User: My starting design is this nanobody: EVQLVESGGGLVQAGGSLRLSCAASGSISSILLAGWYRQAPGKQRVVVASISSGGTTGYSNSVKGRFTISRDNAKNTVYLQMNSLKPEDTAVYYCWLLDSDYRLYWGQGTQVTVSS

Its target is an NYN domain-containing protein from Rhizophagus, possibly just one domain: MATVNEGLLRIGNWIIMFDLGATALRRSYGSHSRAYQDISQIMAYYGFVRIQYSVYRHPTGCPLMIACAAIINIRGLHWTAGNFQGNPHVREIRIAIQRSQAMVMTPFVRGGPLPFIPLW

Co-folded model of the target and the binder:
């Protein structure tokens, strides 16, 4: 692991937004509710509070690296990288400081590389 | 497993200084990011300062220019030097770290009280 990029130290009230493949999860596991519960537990541990069904925000601010770490732990859940017949369990996941400007994390949670940090 | 212990808190008059220490078990070089949160009575925890494995620092606006975070790899210790203390700095200060597996760990906290 190399040195931490300075952008990862930026403190902000980061927003994490996701979209799950609920039908794919139901077909794979019989239910999609456990997936939301798993995410909720990780988000709370990393200091994020739910503001909408699939939207979490850090209410007091944290380094971007903490938001990334939450998503890395979500990636570690047994169901996140998978799919049902090509339909992914995680359709989208993003980090933003405001909802219109986001760091797309979707390929990463499916096993891909960490994306470039936007110039926020 | 990493264990964090904070020390150096106490009672100090406004304008004074304190130095907080956070001793980590295990190798601090395996730590991607370390830092301090504080929690004032009745308030949520807020980030104070952070320091990366490469030594890059970040500060909240409320403490910039007054607080300095540093680390001593030889002692597996992270420090917060707090100068020009104000009553508004009164809080429990928690050390935290993020390891190379992106796991977050917390210390037990140390009380800082700044009197007028």
């Amino acid at each position: 692991m190399a040195t931490v990029n300075e952008g990862l130290l930026r403190i902000g009230n980061w927003i994490i937004m996701f979209d799950l493949g609920a039908t794919a999860l139901r077909r794979s596991y019989g239910s999609h509710s456990r997936a939301y519960q798993d995410i909720s537990q990780i988000m709370a541990y990393y200091g994020f509070v739910r503001i909408q069904y699939s939207v979490y925000r850090h209410p007091t601010g944290c380094p971007l690296m903490i938001a990334c770490a939450a998503i890395i732990n979500i990636r570690g859940l047994h169901w996140t990288a998978g799919n049902f017949q090509g339909n992914p369990h995680v359709r989208e996941i993003r980090i933003a400081i405001q909802r219109s400007q986001a760091m797309v994390m979707t390929p990463f949670v499916r096993g891909g590389p960490l994306p470039f940090i936007p110039l926020w | 497993e990493v264990q964090l212990v904070e020390s150096g808190g106490g009672l100090v008059q406004a304008g004074g200084s304190l130095r907080l220490s956070c001793a980590a078990s295990g190798s601090i070089s395996s730590i991607l990011l370390a830092g301090w949160y504080r929690q004032a009575p009745g308030k949520q925890r807020v980030v104070v300062a952070s320091i990366s494995s490469g030594g890059t620092t970040g500060y909240s606006n409320s403490v910039k220019g007054r607080f300095t975070i540093s680390r001593d790899n030889a002692k597996n210790t992270v420090y917060l030097q707090m100068n020009s203390l104000k009553p508004e700095d009164t809080a429990v200060y928690y050390c935290w770290l993020l390891d190379s597996d992106y796991r977050l760990y917390w210390g037990q906290g140390t009380q800082v009280t700044v009197s007028s």

How does the design sit?

Advisor: Every structure and binding outcome here is computed, not measured. Numbering runs sequentially along each chain, without an antibody scheme.

The binder's CDR3 lies against target helices: W96 and L98 meet target I66, while binder Y102 and L104 form backbone hydrogen bonds among target Y45, Y46 and N73. CDR1 covers target M65, CDR2 reaches target L9, and framework residues 44 to 47 rest along the target loop from T60 to P63.

User: Does L to F at position 33, with S to H at 50 and S to R at 52, weaken or strengthen the association?

Advisor: Binder L33 sits against target L9, P63 and M65, S50 grazes target L9 and P63, and S52 meets target V4 and L9. The edits greatly weaken predicted binding. No reliable pose emerges; three larger side chains may crowd this patch.

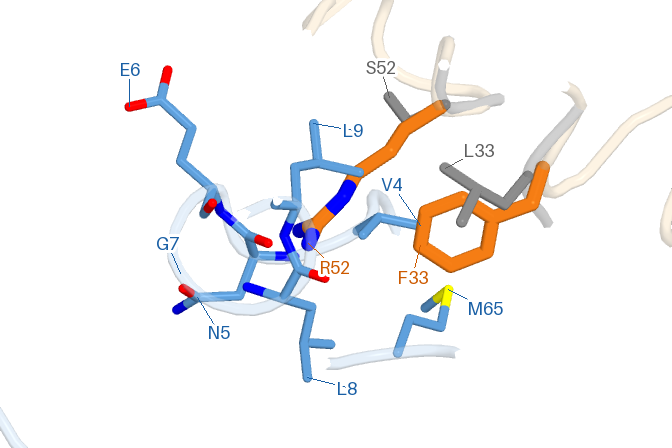
L to F at position 33 and S to R at 52 are overlaid on the earlier pose near target L9 and M65, with old side chains gray, new ones orange and target residues blue. Here and below, any dashes link polar atoms that lie close in one sampled model; the text counts only contacts that most of the models share.

User: Is S to W at position 50 bad news for binding?

Advisor: The serine only skims target L9 and P63. The prediction is good news, and this becomes the running best. Tryptophan reaches target I11, perhaps burying enough nonpolar surface to offset lost contacts between binder L33 and target L9, and binder V47 and target C62.

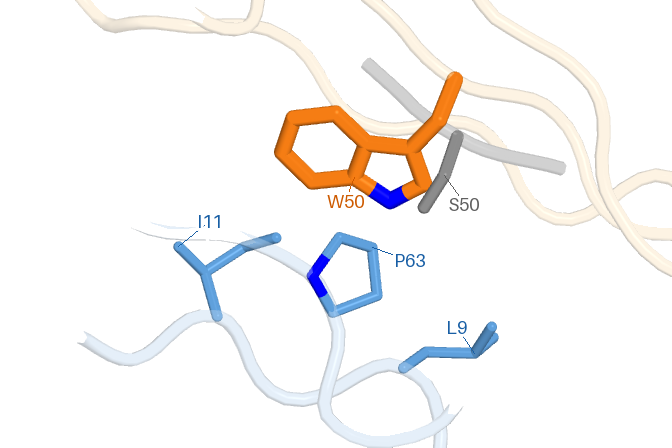
S to W at position 50 appears beside target L9, I11 and P63.

User: Do L to P at position 32, W to S at 50 and Y to R at 105 leave affinity intact?

Advisor: Binder L32 meets target M65, W50 meets target I11, and Y105 brushes target Y45. Predicted affinity actually increases, so all three carry forward, undoing the tryptophan. The new residues touch only lightly, but binder L33, V47 and T56 gain packing on target L9, P63 and E6, respectively. The binder may settle differently, though no single edit can be credited.

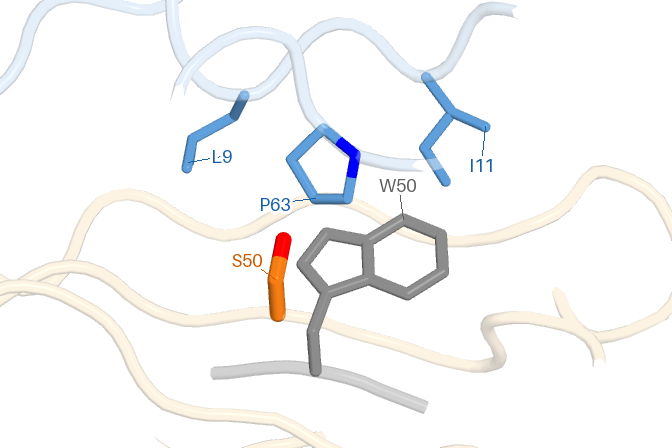
W to S at position 50 appears beside target L9, I11 and P63.

User: Can L to M at position 98, D to L at 101 and R to Y at 103 out-bind the running best?

Advisor: Binder L98 rests on target I66 and A69, D101 grazes target N73, and R103 lies against target Y45. The variant falls far short in predicted binding. Methionine adds target M65 and tyrosine hydrogen-bonds to target N73, while binder Y102 loses target M65. These contacts don't explain so large a drop.

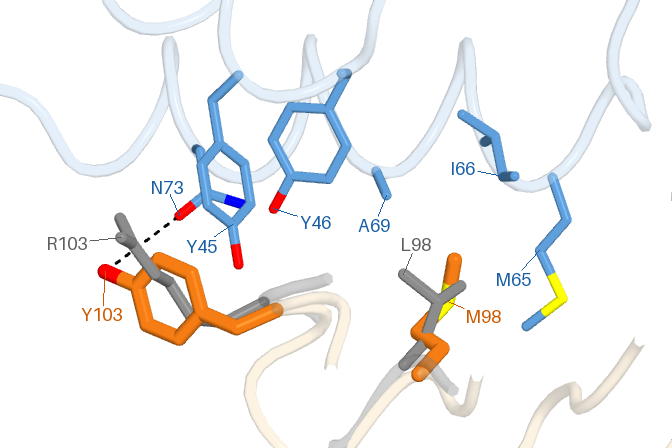
L to M at position 98 and R to Y at 103 appear with target Y45, M65 and N73.

User: Should T to H at position 56 be avoided?

Advisor: The threonine leans on target E6 and L9. The edit is predicted to be neutral, so it needn't be avoided, but it isn't kept. Histidine meets target N5 instead, possibly an even trade.

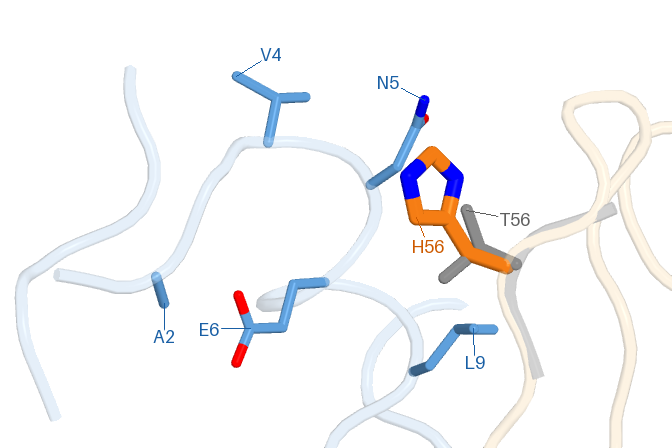
T to H at position 56 appears near target N5, E6 and L9.

User: What do L to F at position 98, Y to R at 102 and L to I at 104 do to affinity?

Advisor: Binder L98 touches target I66 and A69. Binder Y102 covers target M65, A69 and I72, with backbone hydrogen bonds to target Y46 and N73; L104 bonds likewise to target Y45 and rests on Y46. Predicted affinity falls sharply, with no dependable pose. Putting a charge on this nonpolar patch may contribute.

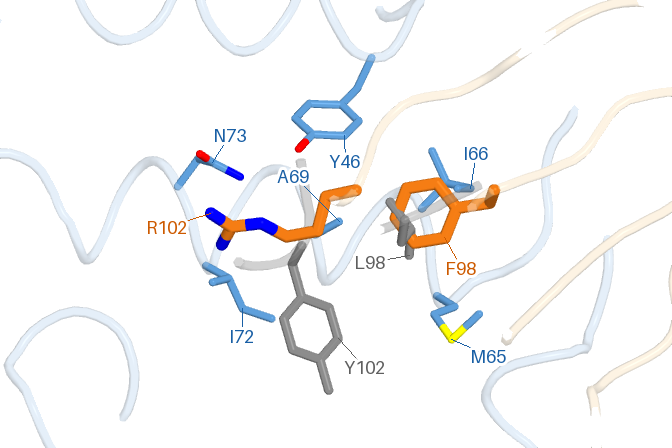
Y to R at position 102 and L to F at 98 appear with target I66, A69 and I72.

User: Does S to N at position 52 weaken or strengthen the association?

Advisor: In the running best, this serine has no stable target contact. The edit is predicted to do neither and isn't kept. Asparagine just brushes target N5, probably too lightly to matter.

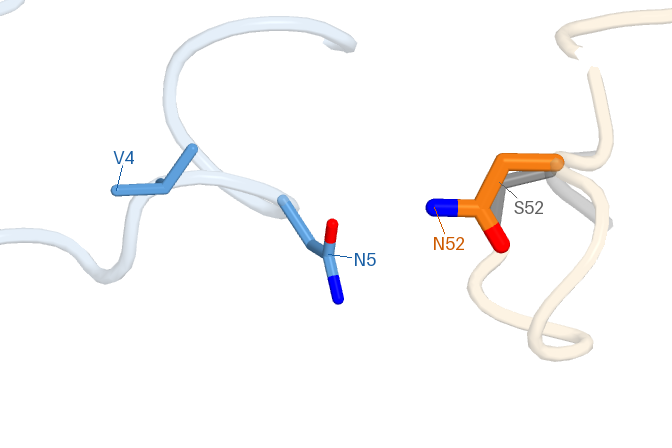
S to N at position 52 appears near target V4 and N5.

User: Are L to R at position 33, L to Y at 104 and R to F at 105 bad news?

Advisor: Binder L33 contacts target L9, P63 and M65, L104 holds target Y45 and Y46, and R105 skims target Y45. They are very bad news for predicted binding, and the pose is uncertain. Arginine may suit the nonpolar patch poorly, but its effect isn't isolated.

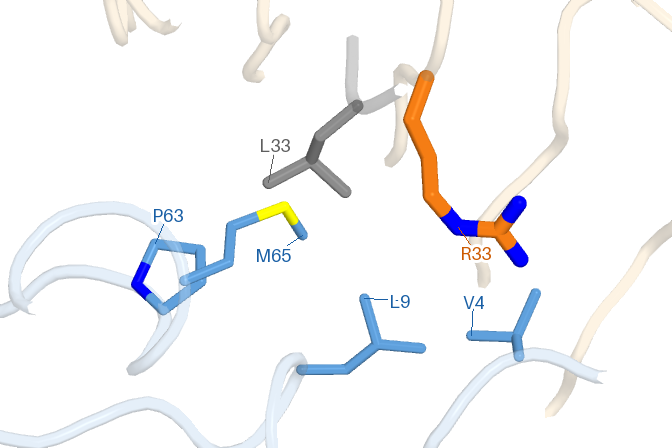
L to R at position 33 appears with target L9, P63 and M65.

User: Do L to N at position 33, S to T at 50 and G to L at 58 leave affinity intact?

Advisor: The leucine spans target L9, P63 and M65; the serine grazes the first two, and the glycine only L9. Modelled affinity drops steeply. Asparagine keeps only target M65, while threonine meets target L9 and M65, and the new leucine target L9 and I11. Added packing nearby may not compensate for a polar residue at 33.

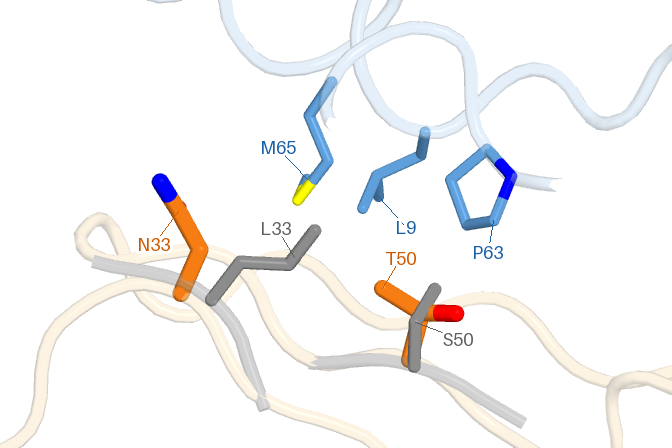
L to N at position 33 and S to T at 50 appear with target L9, P63 and M65.

User: Can S to N at position 52, Y to L at 102 and L to G at 104 out-bind the running best?

Advisor: Binder S52 has no lasting contact, whereas Y102 and L104 together engage target Y45, Y46, M65, A69, I72 and N73. Predicted binding falls far short, without a trustworthy pose. The asparagine was neutral alone, so lost CDR3 bulk is the likelier cause.

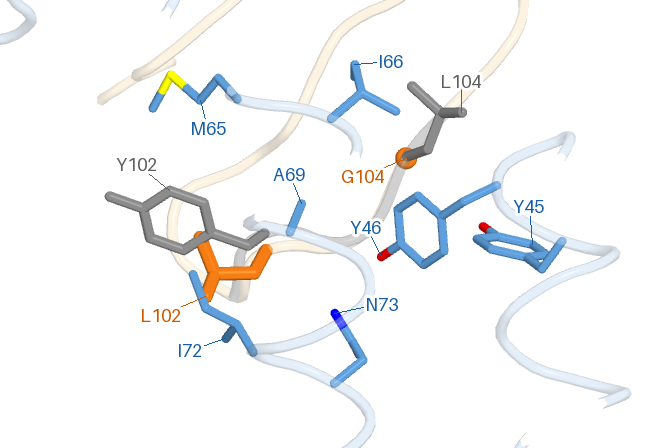
Y to L at position 102 and L to G at 104 are overlaid on the earlier pose near target Y45, Y46 and I72.

User: Should S to N at position 53, G to S at 54 and T to Q at 57 be avoided?

Advisor: Of the old residues, only T57 touches the target, lightly at L9. The set is neutral for predicted binding and isn't kept. Asparagine hydrogen-bonds to the backbone of target A2, serine skims target V4, and glutamine brushes target L9. A peripheral hydrogen bond may merely replace one with water.

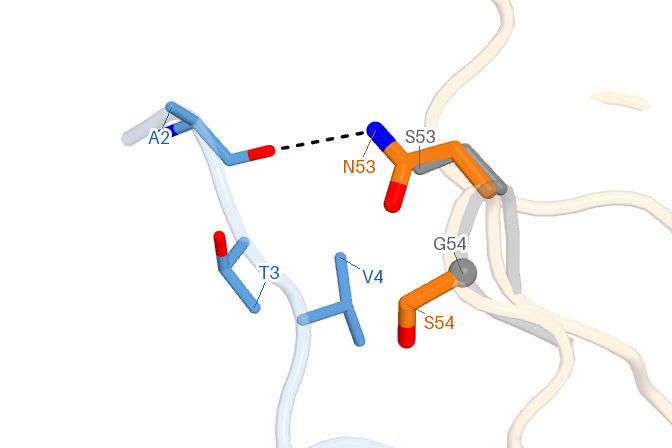
S to N at position 53 and G to S at 54 appear near target A2 and V4.

User: What does T to K at position 56 do to affinity?

Advisor: The threonine rests on target E6 and L9. Expected affinity is about unchanged, so threonine stays. Lysine only grazes both, suggesting no useful salt bridge, while binder L98 gains target M65.

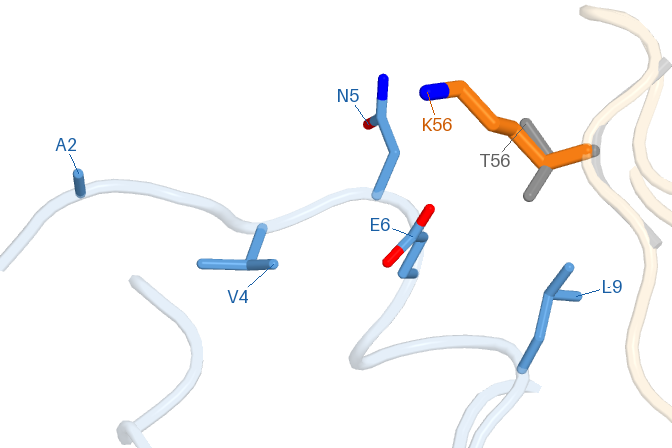
T to K at position 56 appears near target E6 and L9.

User: Does S to Y at position 52 weaken or strengthen the association?

Advisor: The serine still lacks a steady partner. The prediction is neither, so serine stays. Tyrosine reaches target N5, L9 and M65, but binder L33 loses target P63, which may cancel the gain.

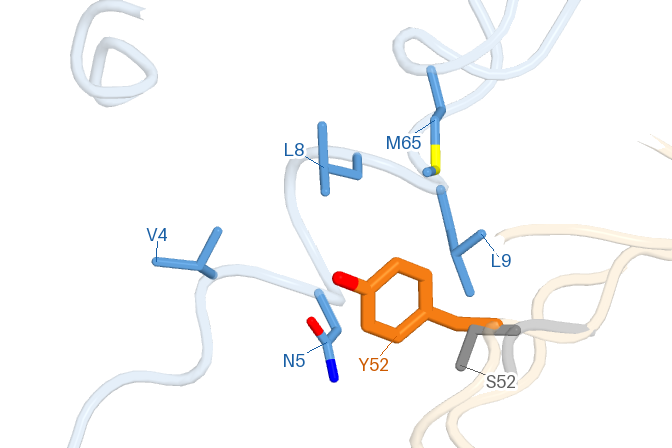
S to Y at position 52 appears with target N5, L9 and M65.

User: Are G to D at position 54, W to F at 96 and D to Y at 101 bad news?

Advisor: Binder G54 has no stable contact, W96 presses on target P63 and I66, and D101 skims target N73. They are good news for predicted binding, and all join the running best. Aspartate stays free, phenylalanine grazes target I66, and tyrosine brushes target I72 and N73. Binder L33, V47 and L98 gain target I66, I11 and M65, respectively. A smaller ring at 96 might let its neighbours close in, but no edit is isolated.

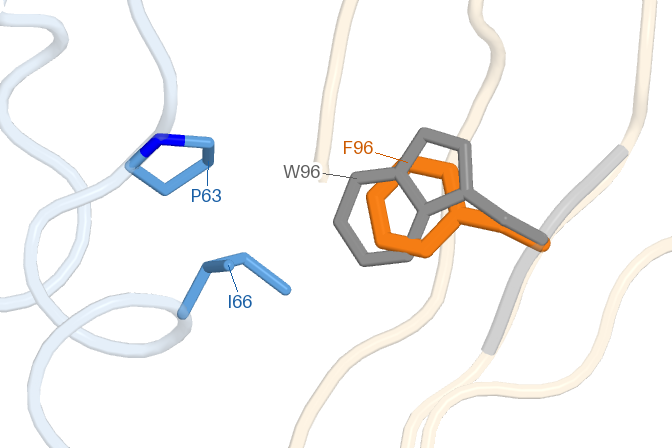
W to F at position 96 appears beside target P63 and I66.

User: Do L to V at position 33, T to L at 57 and L to V at 98 leave affinity intact?

Advisor: Binder L33 now covers target P63, M65 and I66, T57 grazes target L9, and L98 covers target M65, I66 and A69. Computed affinity drops heavily. Binder V33 meets target L9 and M65, L57 still grazes target L9, and V98 scarcely reaches target I66 and A69. Valine may be too short at one or both positions.

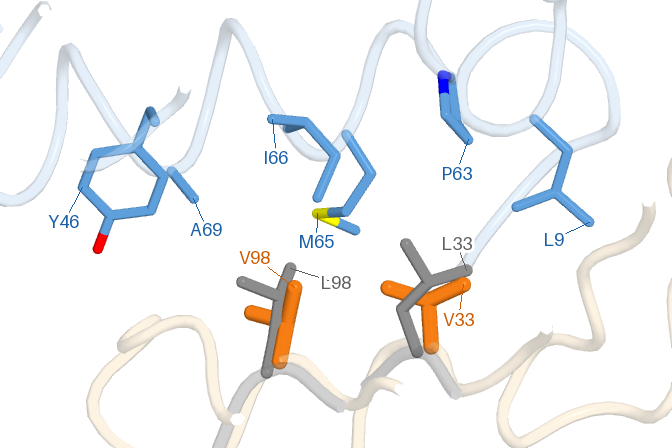
L to V at positions 33 and 98 appears with target M65, I66 and A69.

User: Can L to F at position 33 alone out-bind the running best?

Advisor: The leucine sits on target P63, M65 and I66. The prediction is a tie, so leucine stays. Phenylalanine trades target I66 for L9, and binder L104 gains a backbone hydrogen bond to target Y46. Another large nonpolar side chain apparently fits here.

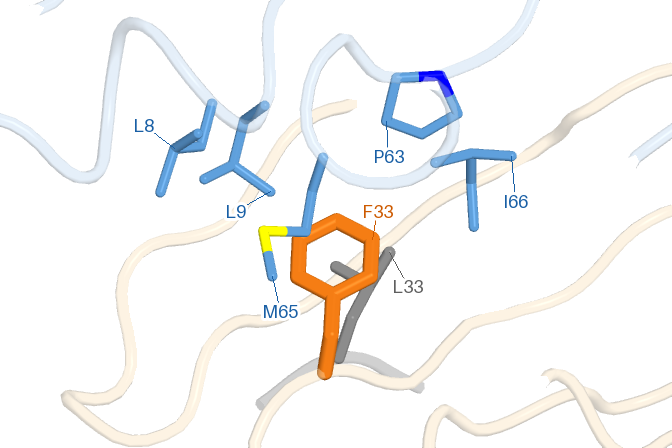
L to F at position 33 appears with target L9, P63, M65 and I66.

User: Should P to D at position 32, L to N at 33 and D to Y at 54 be avoided?

Advisor: Binder P32 skims target M65, L33 covers target P63, M65 and I66, and D54 has no steady partner. As a set, yes: predicted binding drops greatly, and no convincing pose remains. Polarity at 33 is again a suspect.

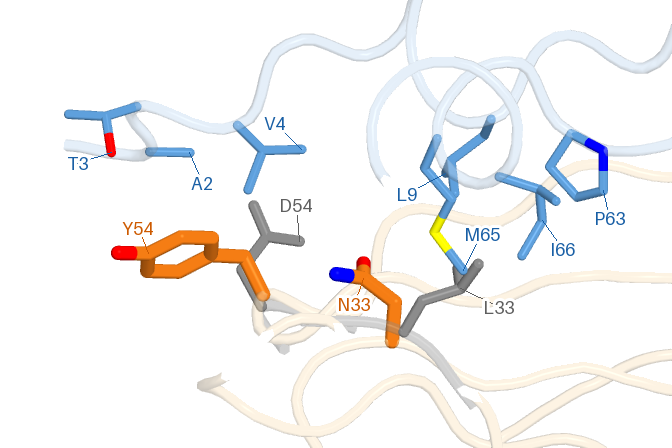
L to N at position 33 and D to Y at 54 appear with target V4, P63 and M65.

User: What does L to K at position 33 do to affinity?

Advisor: The leucine lies against target P63, M65 and I66. This edit alone greatly reduces predicted affinity. The binder adopts a different pose, with lysine touching only target M65, plausibly because burying a charge is costly.

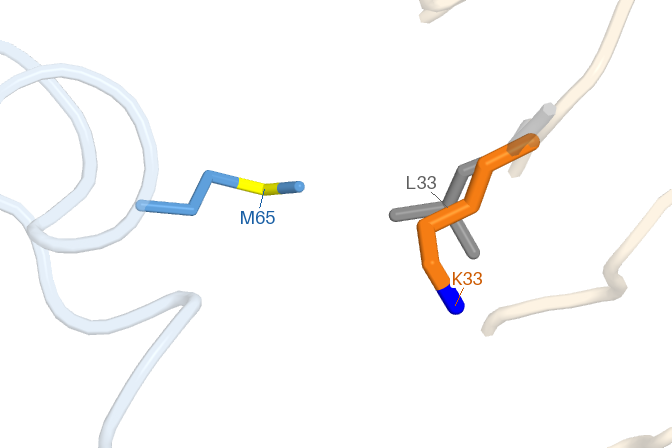
L to K at position 33 appears beside target M65, with the old binder overlaid on the new pose.

User: Which design is best overall?

Advisor: It carries L to P at position 32, G to D at 54, W to F at 96, D to Y at 101 and Y to R at 105. It is predicted to bind far better than the start, with a confidently modelled interface: EVQLVESGGGLVQAGGSLRLSCAASGSISSIPLAGWYRQAPGKQRVVVASISSDGTTGYSNSVKGRFTISRDNAKNTVYLQMNSLKPEDTAVYYCFLLDSYYRLRWGQGTQVTVSS

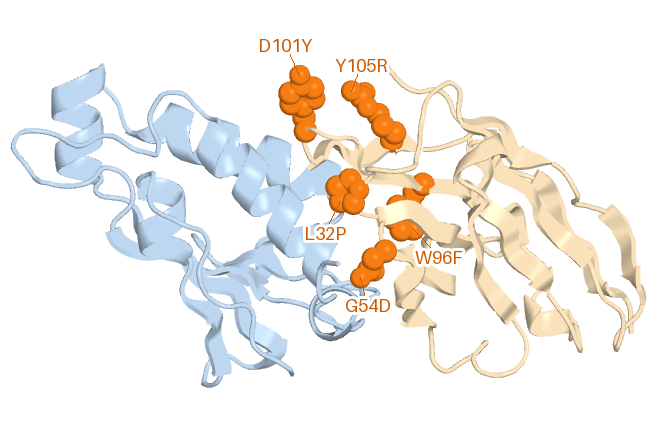
The final complex shows the target in pale blue, the binder in pale orange, and side chains changed from the start as orange spheres.

User: What does this target want from a binder?

Advisor: The predictions favor nonpolar cover over target P63, M65, I66 and A69, supplied by leucine or phenylalanine at binder position 33 and leucine at 98. They favor keeping binder Y102 against target A69 and I72 and binder L104 against target Y46, along with their backbone hydrogen bonds, although 98, 102 and 104 change only in combinations. Binder residues 44 to 47, never edited, hold target T60, I11 and P63.

Binder positions 52 and 56 tolerate several side chains without predicted gain, so extra contacts alone are a poor guide. The predictions most clearly disfavor lysine at 33, and also combinations that make 33 polar or shorten the side chains at 33, 98, 102 or 104.